# Tuning an antibody Fv against a mycobacterial polyketide cyclase

The starting design is an antibody Fv modelled against a polyketide cyclase from Mycobacteriaceae. All structures and binding effects here come from computation, not measurement.

Target sequence: MSNKLRSVEGSSPCSAPAETVWAVWTDPSAWPGEVIEMGSVNGDFAVGSRVGVKVKGGVKTYSTLTRVERPSIWTSVTKFPGLTLTYEHTIEPHEAGTLLTERVIMGGAFAGVAHLALRRNLRETFTAVTGYIGQLAESRLPR

Starting design: VH: QVQLQQPGSELVRPGASVKLSCKASGYDLTNKLVHWVKQRPGQGLEWIGNIYSPLNNANYNEKFKRKATLTVDTSSNTAYMELSSLTSEDSAVYFCTVGALEYWGQGTSVTVSS VL: DVVMTQTPLSLPVSLGDQASISCRSSQSLLTSNGVSYLHWYLQKPGQSPKLLIYKVSERLSGVPDRFSGSGSGTDFTLKISRVEAEDLGVYFCSQHKGKYVTFGGGTKLEIK

Predicted structure:
Amino acid sequence: MSNKLRSVEGSSPCSAPAETVWAVWTDPSAWPGEVIEMGSVNGDFAVGSRVGVKVKGGVKTYSTLTRVERPSIWTSVTKFPGLTLTYEHTIEPHEAGTLLTERVIMGGAFAGVAHLALRRNLRETFTAVTGYIGQLAESRLPR
Amino acid sequence: QVQLQQPGSELVRPGASVKLSCKASGYDLTNKLVHWVKQRPGQGLEWIGNIYSPLNNANYNEKFKRKATLTVDTSSNTAYMELSSLTSEDSAVYFCTVGALEYWGQGTSVTVSS
Amino acid sequence: DVVMTQTPLSLPVSLGDQASISCRSSQSLLTSNGVSYLHWYLQKPGQSPKLLIYKVSERLSGVPDRFSGSGSGTDFTLKISRVEAEDLGVYFCSQHKGKYVTFGGGTKLEIK
């Protein structure tokens, strides 16, 4: 029986330009507020650095940056025994602004079980987080 | 063209509440940030908080978290701030402003009789 | 909590003088793309604040070129090269890096 890749995502539009969204999303010190309780990075926001996040109502998690391509995408990975979580954060043109998407790709022996157990909660969380990051970006520059 | 219309003044008694309005024209509050700012006579500006209507998310300055409640009615294109348990320290002009604070209402002067 | 400190509190000038207003933040406003999200406002008596300069140095349309902004990180300056009567009032800086906006205490530009 082969391991299957499973994914879940959430998206939110905002009116801010991609570079403004990038500046917010790659600065964990700016994240704390009503949706994100804590954000951290152990150095520059660059491949190999560790990002910590605690979403309100969740547990603190850490991931390692694997791709940082300004202003369009950054990715990170968390590994557990039998489960690999790859997080993708994308910024795309959308109507009069940008679309923020957070997606997790689950791999390993437990990916199917993790996907079934977590997909609804993660979809809701990613939608809330991307909306919140977009709000922060919108408050920075006049439109 | 963009206008944020606020009542000119409100007289209120100590201990009461007041709900201030901010009606936008030429600017659709749907999917936009609305902020509120306090200014006492002859004094600086204090940011009270903001609200983003689609998620009904309000963020408050800690100083005002138990004083102000922010709402938006997108059907009437009007933002509201309710101030509770009024004291003389709440006598001020209250502005609404939007986005990154680029458009401002003319402010409502609230006077709390003491 | 980002505290914004403006100096001076009052700046008396003669018309035609150069004016310089300082704004200092308790924390760096610099973001990962090298941008500081600091804006300047003018509030004339009896009016609401009006945005003059955003992103440290970008003038809004209609703002005269005698206004210039500079700075990065924690230290920012607004300069007026030749003060005119219409420039009188109170100037505020504001920071927009995080979810909270905070203002400087204001600088009153007034006739000597």
């Amino acid at each position: 029986m082969s391991n299957k890749l499973r994914s879940v995502e959430g998206s939110s539009p905002c009116s801010a330009p991609a570079e403004t969204v990038w500046a917010v999303w790659t600065d964990p010190s700016a994240w704390p507020g009503e949706v994100i309780e804590m954000g951290s990075v152990n150095g520059d926001f660059a491949v190999g650095s560790r990002v910590g996040v605690k979403v309100k109502g969740g547990v603190k998690t850490y991931s390692t940056l694997t791709r940082v391509e300004r202003p369009s995408i950054w990715t990170s990975v968390t590994k557990f025994p039998g489960l690999t979580l790859t997080y993708e954060h994308t910024i795309e043109p959308h109507e009069a602004g940008t679309l923020l998407t957070e997606r997790v790709i689950m791999g390993g022996a437990f990916a199917g079980v993790a996907h079934l157990a977590l997909r609804r909660n993660l979809r809701e969380t990613f939608t809330a987080v991307t909306g919140y990051i977009g709000q922060l970006a919108e408050s920075r520059l006049p439109r | 063209q963009v206008q944020l219309q606020q009542p000119g003044s409100e007289l209120v008694r100590p201990g009461a509440s007041v709900k201030l309005s901010c009606k936008a024209s030429g600017y659709d509050l749907t999917n936009k940030l609305v902020h509120w700012v306090k200014q006492r006579p002859g004094q600086g500006l204090e940011w009270i908080g903001n609200i983003y209507s689609p998620l009904n998310n309000a963020n408050y300055n800690e100083k005002f978290k138990r004083k102000a409640t922010l709402t938006v009615d997108t059907s009437s294109n009007t933002a509201y701030m309710e101030l509770s348990s009024l004291t003389s320290e709440d006598s001020a002009v209250y502005f609404c402003t939007v986005g990154a604070l680029e458009y401002w209402g003319q402010g409502t002067s609230v006077t709390v009789s003491s | 909590d980002v505290v914004m400190t403006q100096t001076p509190l009052s700046l008396p000038v003669s018309l035609g003088d150069q004016a310089s207003i300082s704004c200092r933040s308790s924390q760096s406003l610099l973001t990962s793309n090298g941008v500081s999200y600091l804006h300047w406002y003018l509030q004339k008596p009896g009016q609401s604040p009006k945005l003059l300069i955003y992103k440290v140095s970008e003038r809004l349309s209609g703002v005269p070129d005698r206004f210039s902004g500079s700075g990065s990180g924690t230290d920012f300056t607004l300069k007026i090269s030749r003060v005119e009567a219409e420039d009188l009032g109170v100037y505020f800086c504001s920071q927009h890096k995080g979810k909270y906006v905070t203002f400087g205490g204001g600088t009153k530009l007034e006739i000597k």

Binder residues are labelled HC (heavy chain) or LC (light chain), and unlabelled residues belong to the target. Numbering is sequential along each chain, not a standard antibody scheme.

The Fv sits over the target's last helix and C-terminal tail. HC L33, HC Y52 and HC L55 lie along the helix, while LC H39 and LC H96 hydrogen-bond to the backbone of R140 and S139, respectively. Both chains surround L141 and P142 in the tail. Each variant is compared with the incumbent, the best design so far.

## 1. HC positions 100 and 102

Computed against the starting design, A to H at HC position 100 with E to M at HC position 102 is strongly negative for binding. Both original CDR-H3 residues rest against P142, and HC A100 also meets L141. The variant cannot be placed reliably. Histidine may crowd the tail, but the mutations cannot be judged separately.

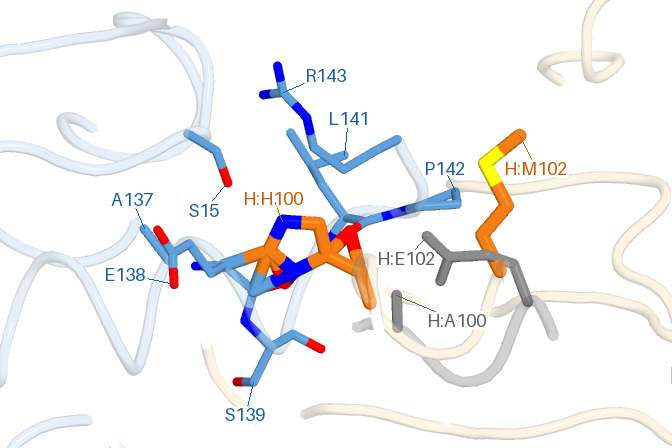
HC A100H and E102M near S139, L141 and P142, with old side chains in gray, new ones in orange and target residues in blue. Throughout, dashed lines are the polar contacts of just the one model drawn; only those that persist from model to model count as bonds in the text.

## 2. LC position 31

Introducing T to E at LC position 31 greatly raises predicted affinity. This CDR-L1 threonine only grazes A23 and R140, whereas glutamate forms a salt bridge with R140, despite lying near the acidic D27. Elsewhere, HC K32 gains a salt bridge with E138, so the benefit may not be purely local. This variant becomes the incumbent.

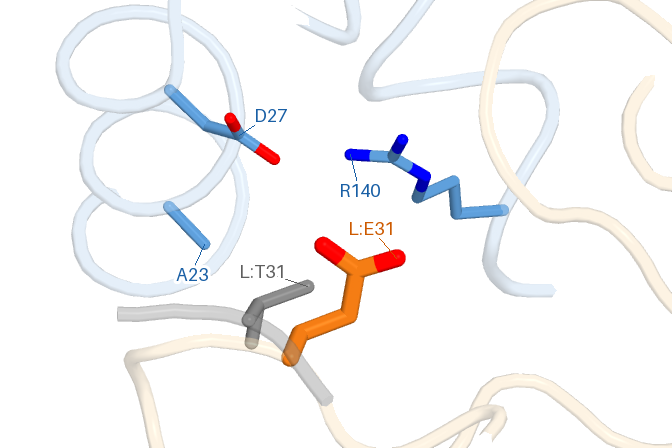
LC T31E with A23, D27 and R140.

## 3. LC position 99

As for K to E at LC position 99, the binder is predicted to bind much worse. The CDR-L3 lysine only brushes P32 and G33. Glutamate hydrogen-bonds to Y132 and the E34 backbone, but brings its negative charge close to that of E34, and the HC K32 salt bridge disappears. These costs plausibly outweigh the new bonds.

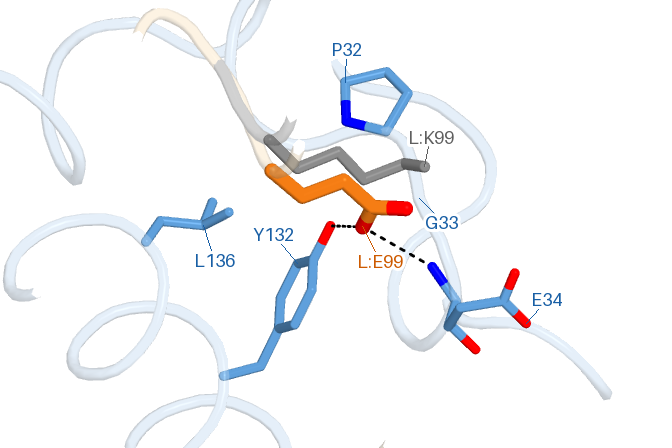
LC K99E with G33, E34 and Y132.

## 4. LC positions 37 and 54

Computed against the incumbent, Y to H at LC position 37 with Y to G at LC position 54 is strongly negative for binding. LC Y37, in CDR-L1, lies against T20, R140 and L141, and the framework residue LC Y54 covers P142. No dependable pose emerges, perhaps because shrinking both side chains strips too much support from the tail.

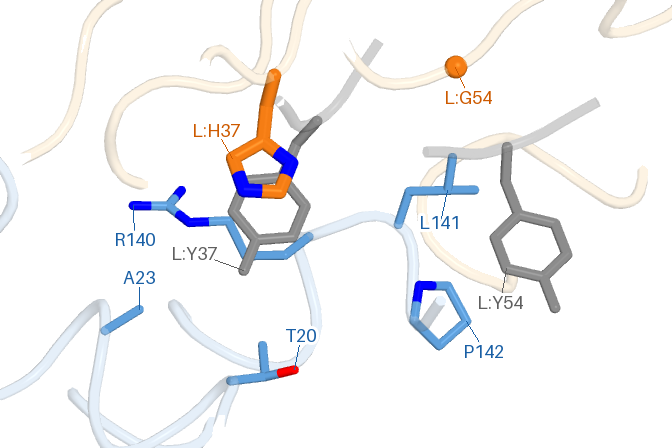
LC Y37H and Y54G with T20, R140, L141 and P142.

## 5. LC position 39

Introducing H to W at LC position 39 sharply lowers predicted affinity. The CDR-L1 histidine hydrogen-bonds to the R140 backbone, and with tryptophan the binding mode becomes uncertain. The larger ring probably cannot fit while preserving that bond.

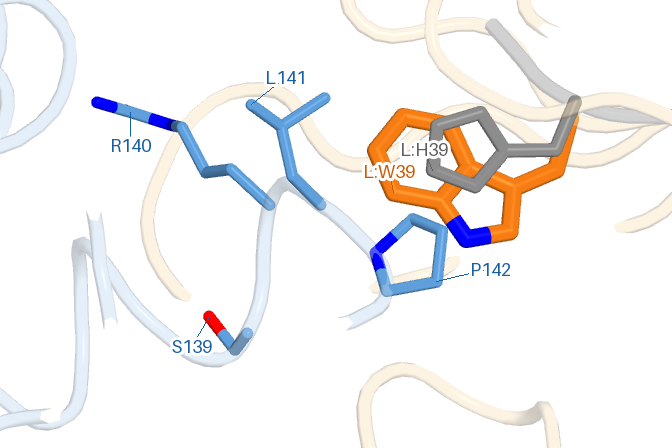
LC H39W, with the variant laid onto the earlier design's pose, beside S139, R140, L141 and P142.

## 6. HC position 99 and LC position 37

As for G to E at HC position 99 with Y to D at LC position 37, modelled binding ends up far worse. The CDR-H3 glycine sits just within reach of E138 and S139, and the tyrosine supports R140 and L141. The variant has no trustworthy pose. Adding an acid near E138 or losing the aromatic ring could each be responsible.

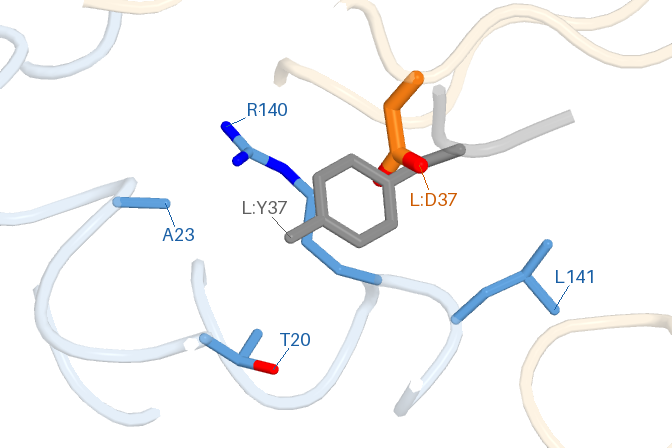
LC Y37D with T20, A23, R140 and L141.

## 7. LC positions 33 and 99

Computed against the incumbent, N to D at LC position 33 with K to R at LC position 99 is negative for binding. The CDR-L1 aspartate keeps asparagine's contact with A23, and arginine settles closer to P32 and G33 than lysine does. The contacts do not explain the decline.

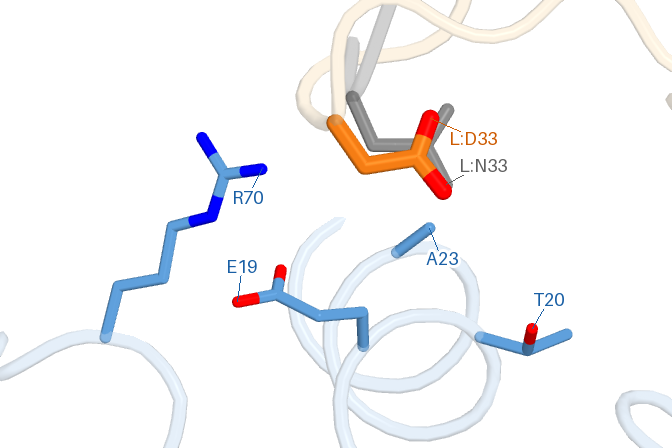
LC N33D with E19, T20, A23 and R70.

## 8. HC positions 52 and 59

Introducing Y to K at HC position 52 with N to S at HC position 59 raises predicted affinity. Both lie in CDR-H2. The tyrosine contacts V35, Y132 and Q135 and hydrogen-bonds to the Y132 backbone. In a shifted pose, lysine lies along Q135, hydrogen-bonds to the P13 backbone and takes over the E138 salt bridge from HC K32. HC position 59 stays marginal, near E34. Lysine looks the likelier contributor, though this comparison cannot isolate it. Both mutations are carried forward.

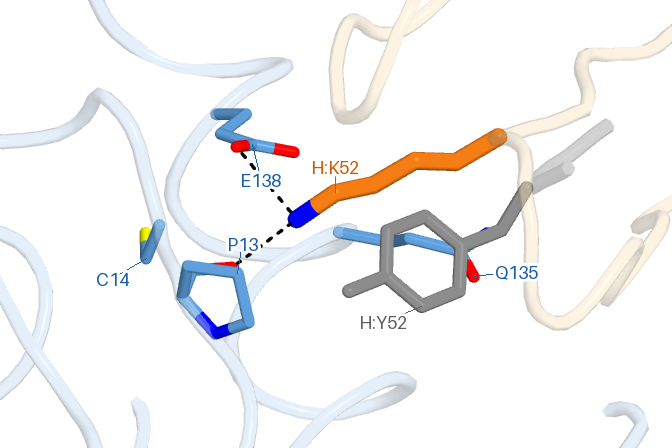
HC Y52K, with the old binder laid onto the new pose, beside P13, Q135 and E138.

## 9. HC position 52 and LC position 31

As for K to Y at HC position 52 with E to A at LC position 31, the binder is expected to bind worse. Tyrosine rests against G131 and Q135 without lysine's bonds to P13 and E138, while alanine gives up the R140 salt bridge. Either loss could matter, and the pair is discarded.

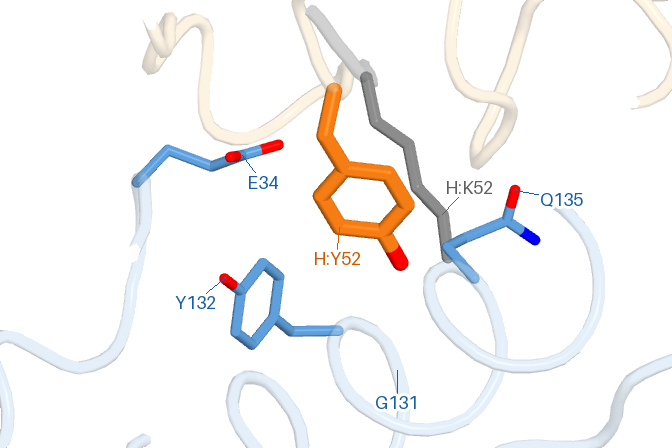
HC K52Y, with the old binder laid onto the new pose, beside G131, Y132 and Q135.

## 10. HC position 58

Computed against the incumbent, A to T at HC position 58 is flat for binding. Either residue only skims E34 from CDR-H2, so the added hydroxyl apparently finds nothing useful to do. Alanine stays.

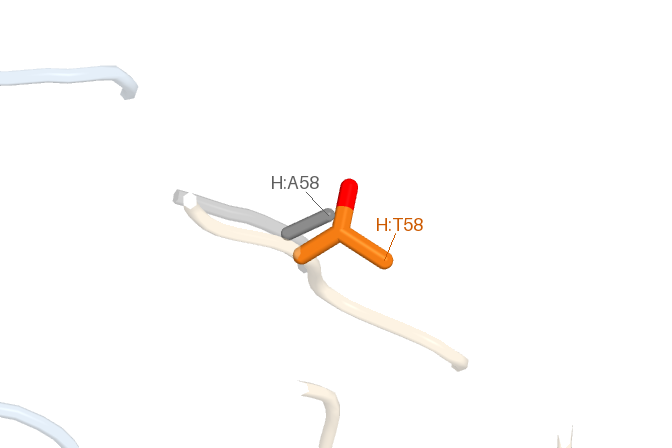
HC A58T, with no target residue close enough to be drawn.

## 11. HC position 30 and LC position 99

Introducing T to K at HC position 30 with K to Q at LC position 99 leaves predicted affinity about the same. The CDR-H1 position makes no lasting contact with either residue. Glutamine meets G33 and hydrogen-bonds to the E34 backbone, but LC Y37 loses its hydrogen bond to T20, possibly offsetting that gain. The incumbent stands.

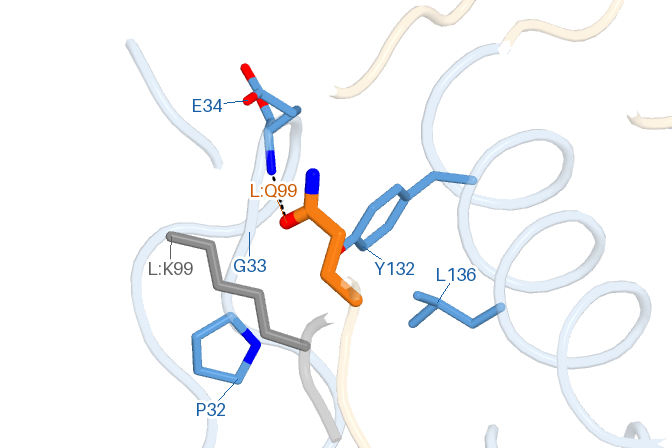
LC K99Q with P32, G33, E34 and Y132.

## 12. HC position 52

As for K to Q at HC position 52, modelled binding ends up much worse. Glutamine keeps the contact with Q135 but loses both the P13 backbone bond and the E138 salt bridge. This single mutation suggests that a long polar side chain is not enough here, and that lysine's charged tip matters.

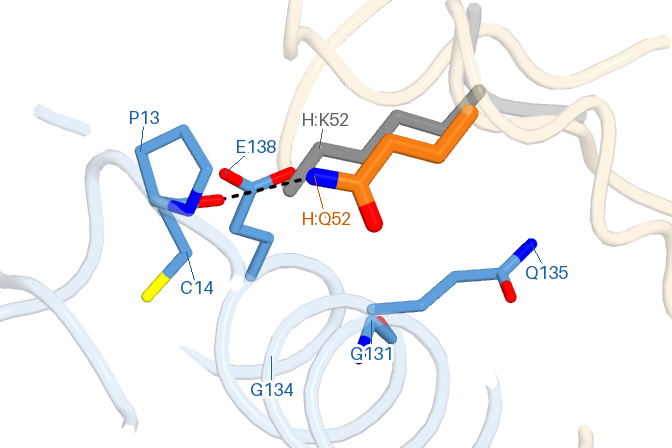
HC K52Q with P13, Q135 and E138.

## 13. LC position 54

Computed against the incumbent, Y to T at LC position 54 is negative for binding. Tyrosine now spans L141 and P142, whereas threonine reaches only P142, and LC Y37 also lets go of T20. A broad ring seems to suit this nonpolar stretch better.

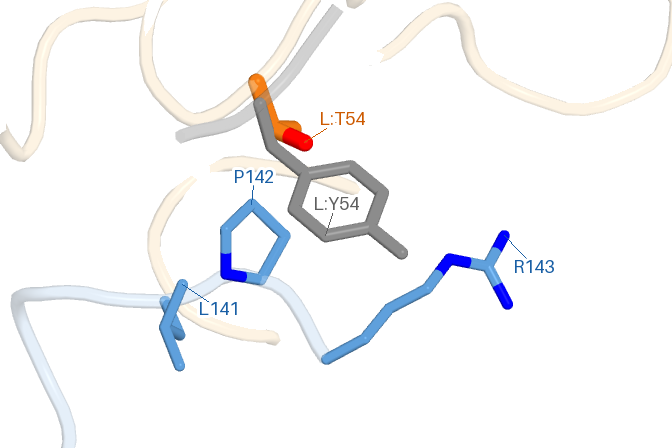
LC Y54T with L141, P142 and R143.

## 14. LC position 37

Introducing Y to W at LC position 37 lowers predicted affinity. Tryptophan still contacts T20, R140 and L141, but tyrosine's hydrogen bond to T20 is gone, and LC N33 parts from A23. Since histidine and aspartate also appear in poorer variants, tyrosine's particular size and hydroxyl may be the best match.

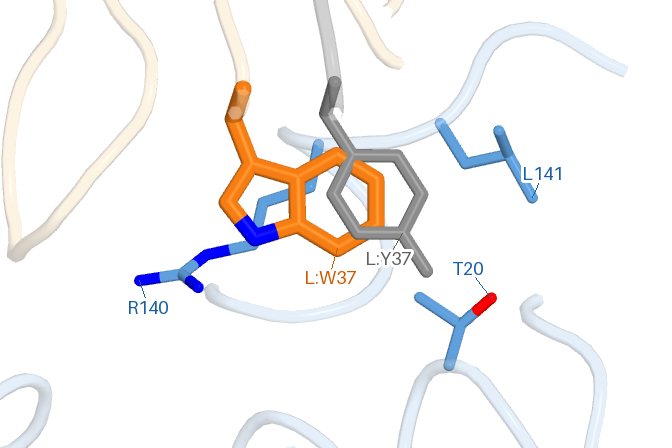
LC Y37W with T20, R140 and L141.

## 15. LC positions 60 and 99

As for L to F at LC position 60 with K to Q at LC position 99, the binder is predicted to bind better. In CDR-L2, leucine has no consistent contact, but phenylalanine reaches P142, and aromatic rings stack well against proline. Glutamine lies against G33 and E34 and bonds to the E34 backbone without glutamate's repulsion. Its flat result in variant 11 points toward phenylalanine, though neither is tested alone. Both join the incumbent.

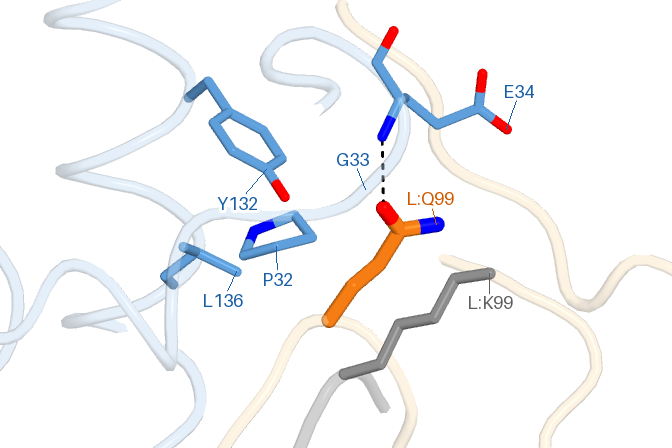
LC K99Q with G33, E34, Y132 and L136.

## 16. LC position 31

Introducing E to A at LC position 31 raises predicted affinity. Alanine gives up the R140 salt bridge but removes the negative charge beside D27. LC S32 now rests against D27, LC K97 hydrogen-bonds to S29, and LC Q99 meets Y132. Glutamate's earlier advantage over threonine may have depended on the earlier pose, or on something besides its charge. The result also suggests that losing lysine drives the decline in variant 9. Alanine is carried forward.

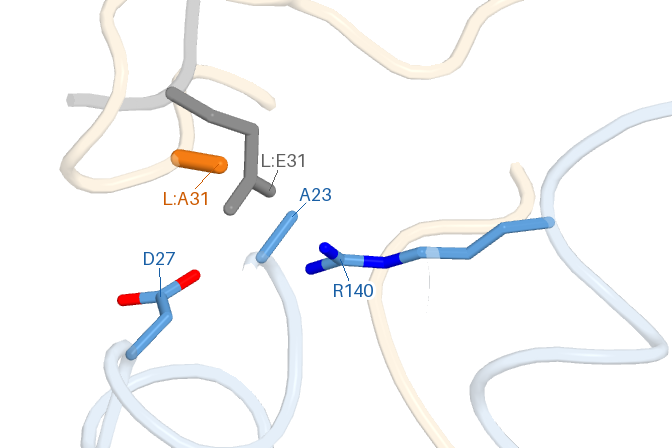
LC E31A with A23, D27 and R140.

## 17. HC position 57

As for N to A at HC position 57, the binder is expected to bind about as well as before. The CDR-H2 asparagine hydrogen-bonds to Q135 through its own backbone, while alanine makes only glancing contact, and HC K32 comes near the like-charged R143. Neither change appears to matter much, and asparagine stays.

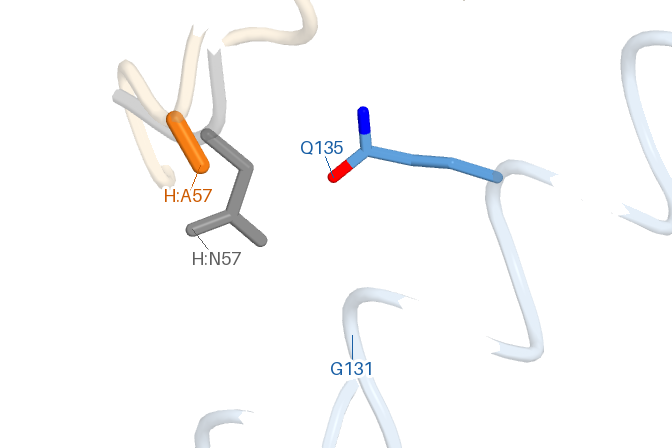
HC N57A with G131 and Q135.

## The final design

Variant 16 is the best overall, with a confidently modelled interface and far better predicted binding than the start. It carries HC K52, HC S59, LC A31, LC F60 and LC Q99.

Final design: VH: QVQLQQPGSELVRPGASVKLSCKASGYDLTNKLVHWVKQRPGQGLEWIGNIKSPLNNASYNEKFKRKATLTVDTSSNTAYMELSSLTSEDSAVYFCTVGALEYWGQGTSVTVSS VL: DVVMTQTPLSLPVSLGDQASISCRSSQSLLASNGVSYLHWYLQKPGQSPKLLIYKVSERFSGVPDRFSGSGSGTDFTLKISRVEAEDLGVYFCSQHKGQYVTFGGGTKLEIK

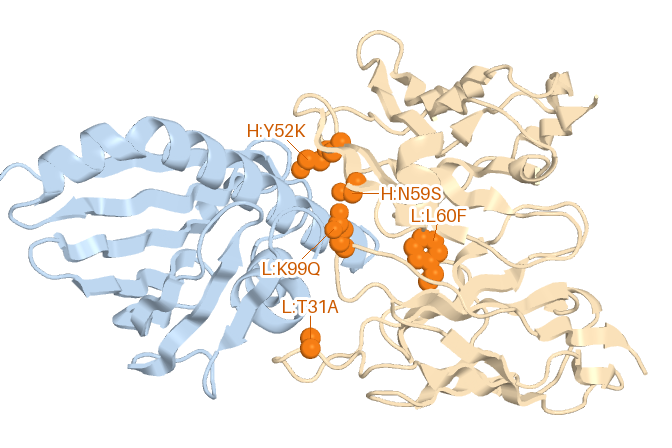
The whole final complex, with the target in pale blue, the binder in pale orange and side chains that differ from the start as orange spheres.

## What this target wants

Along the last helix, the predictions favor lysine at HC position 52, pairing with E138 and reaching the P13 backbone. Around R140, L141 and P142, they favor keeping LC H39 for its backbone hydrogen bond and surrounding the tail with aromatic rings: LC Y37, LC Y54 and probably LC F60. Small residues at HC positions 99 and 100 look safest, although they are only changed in pairs with other positions.

Near the acidic loop residues, the predictions lean toward neutral side chains: glutamine at LC position 99 beside E34 and, in the final setting, alanine at LC position 31 beside D27. They disfavor glutamate at LC position 99, tryptophan at LC positions 37 or 39, a smaller side chain at LC position 54 and loss of the charge at HC position 52.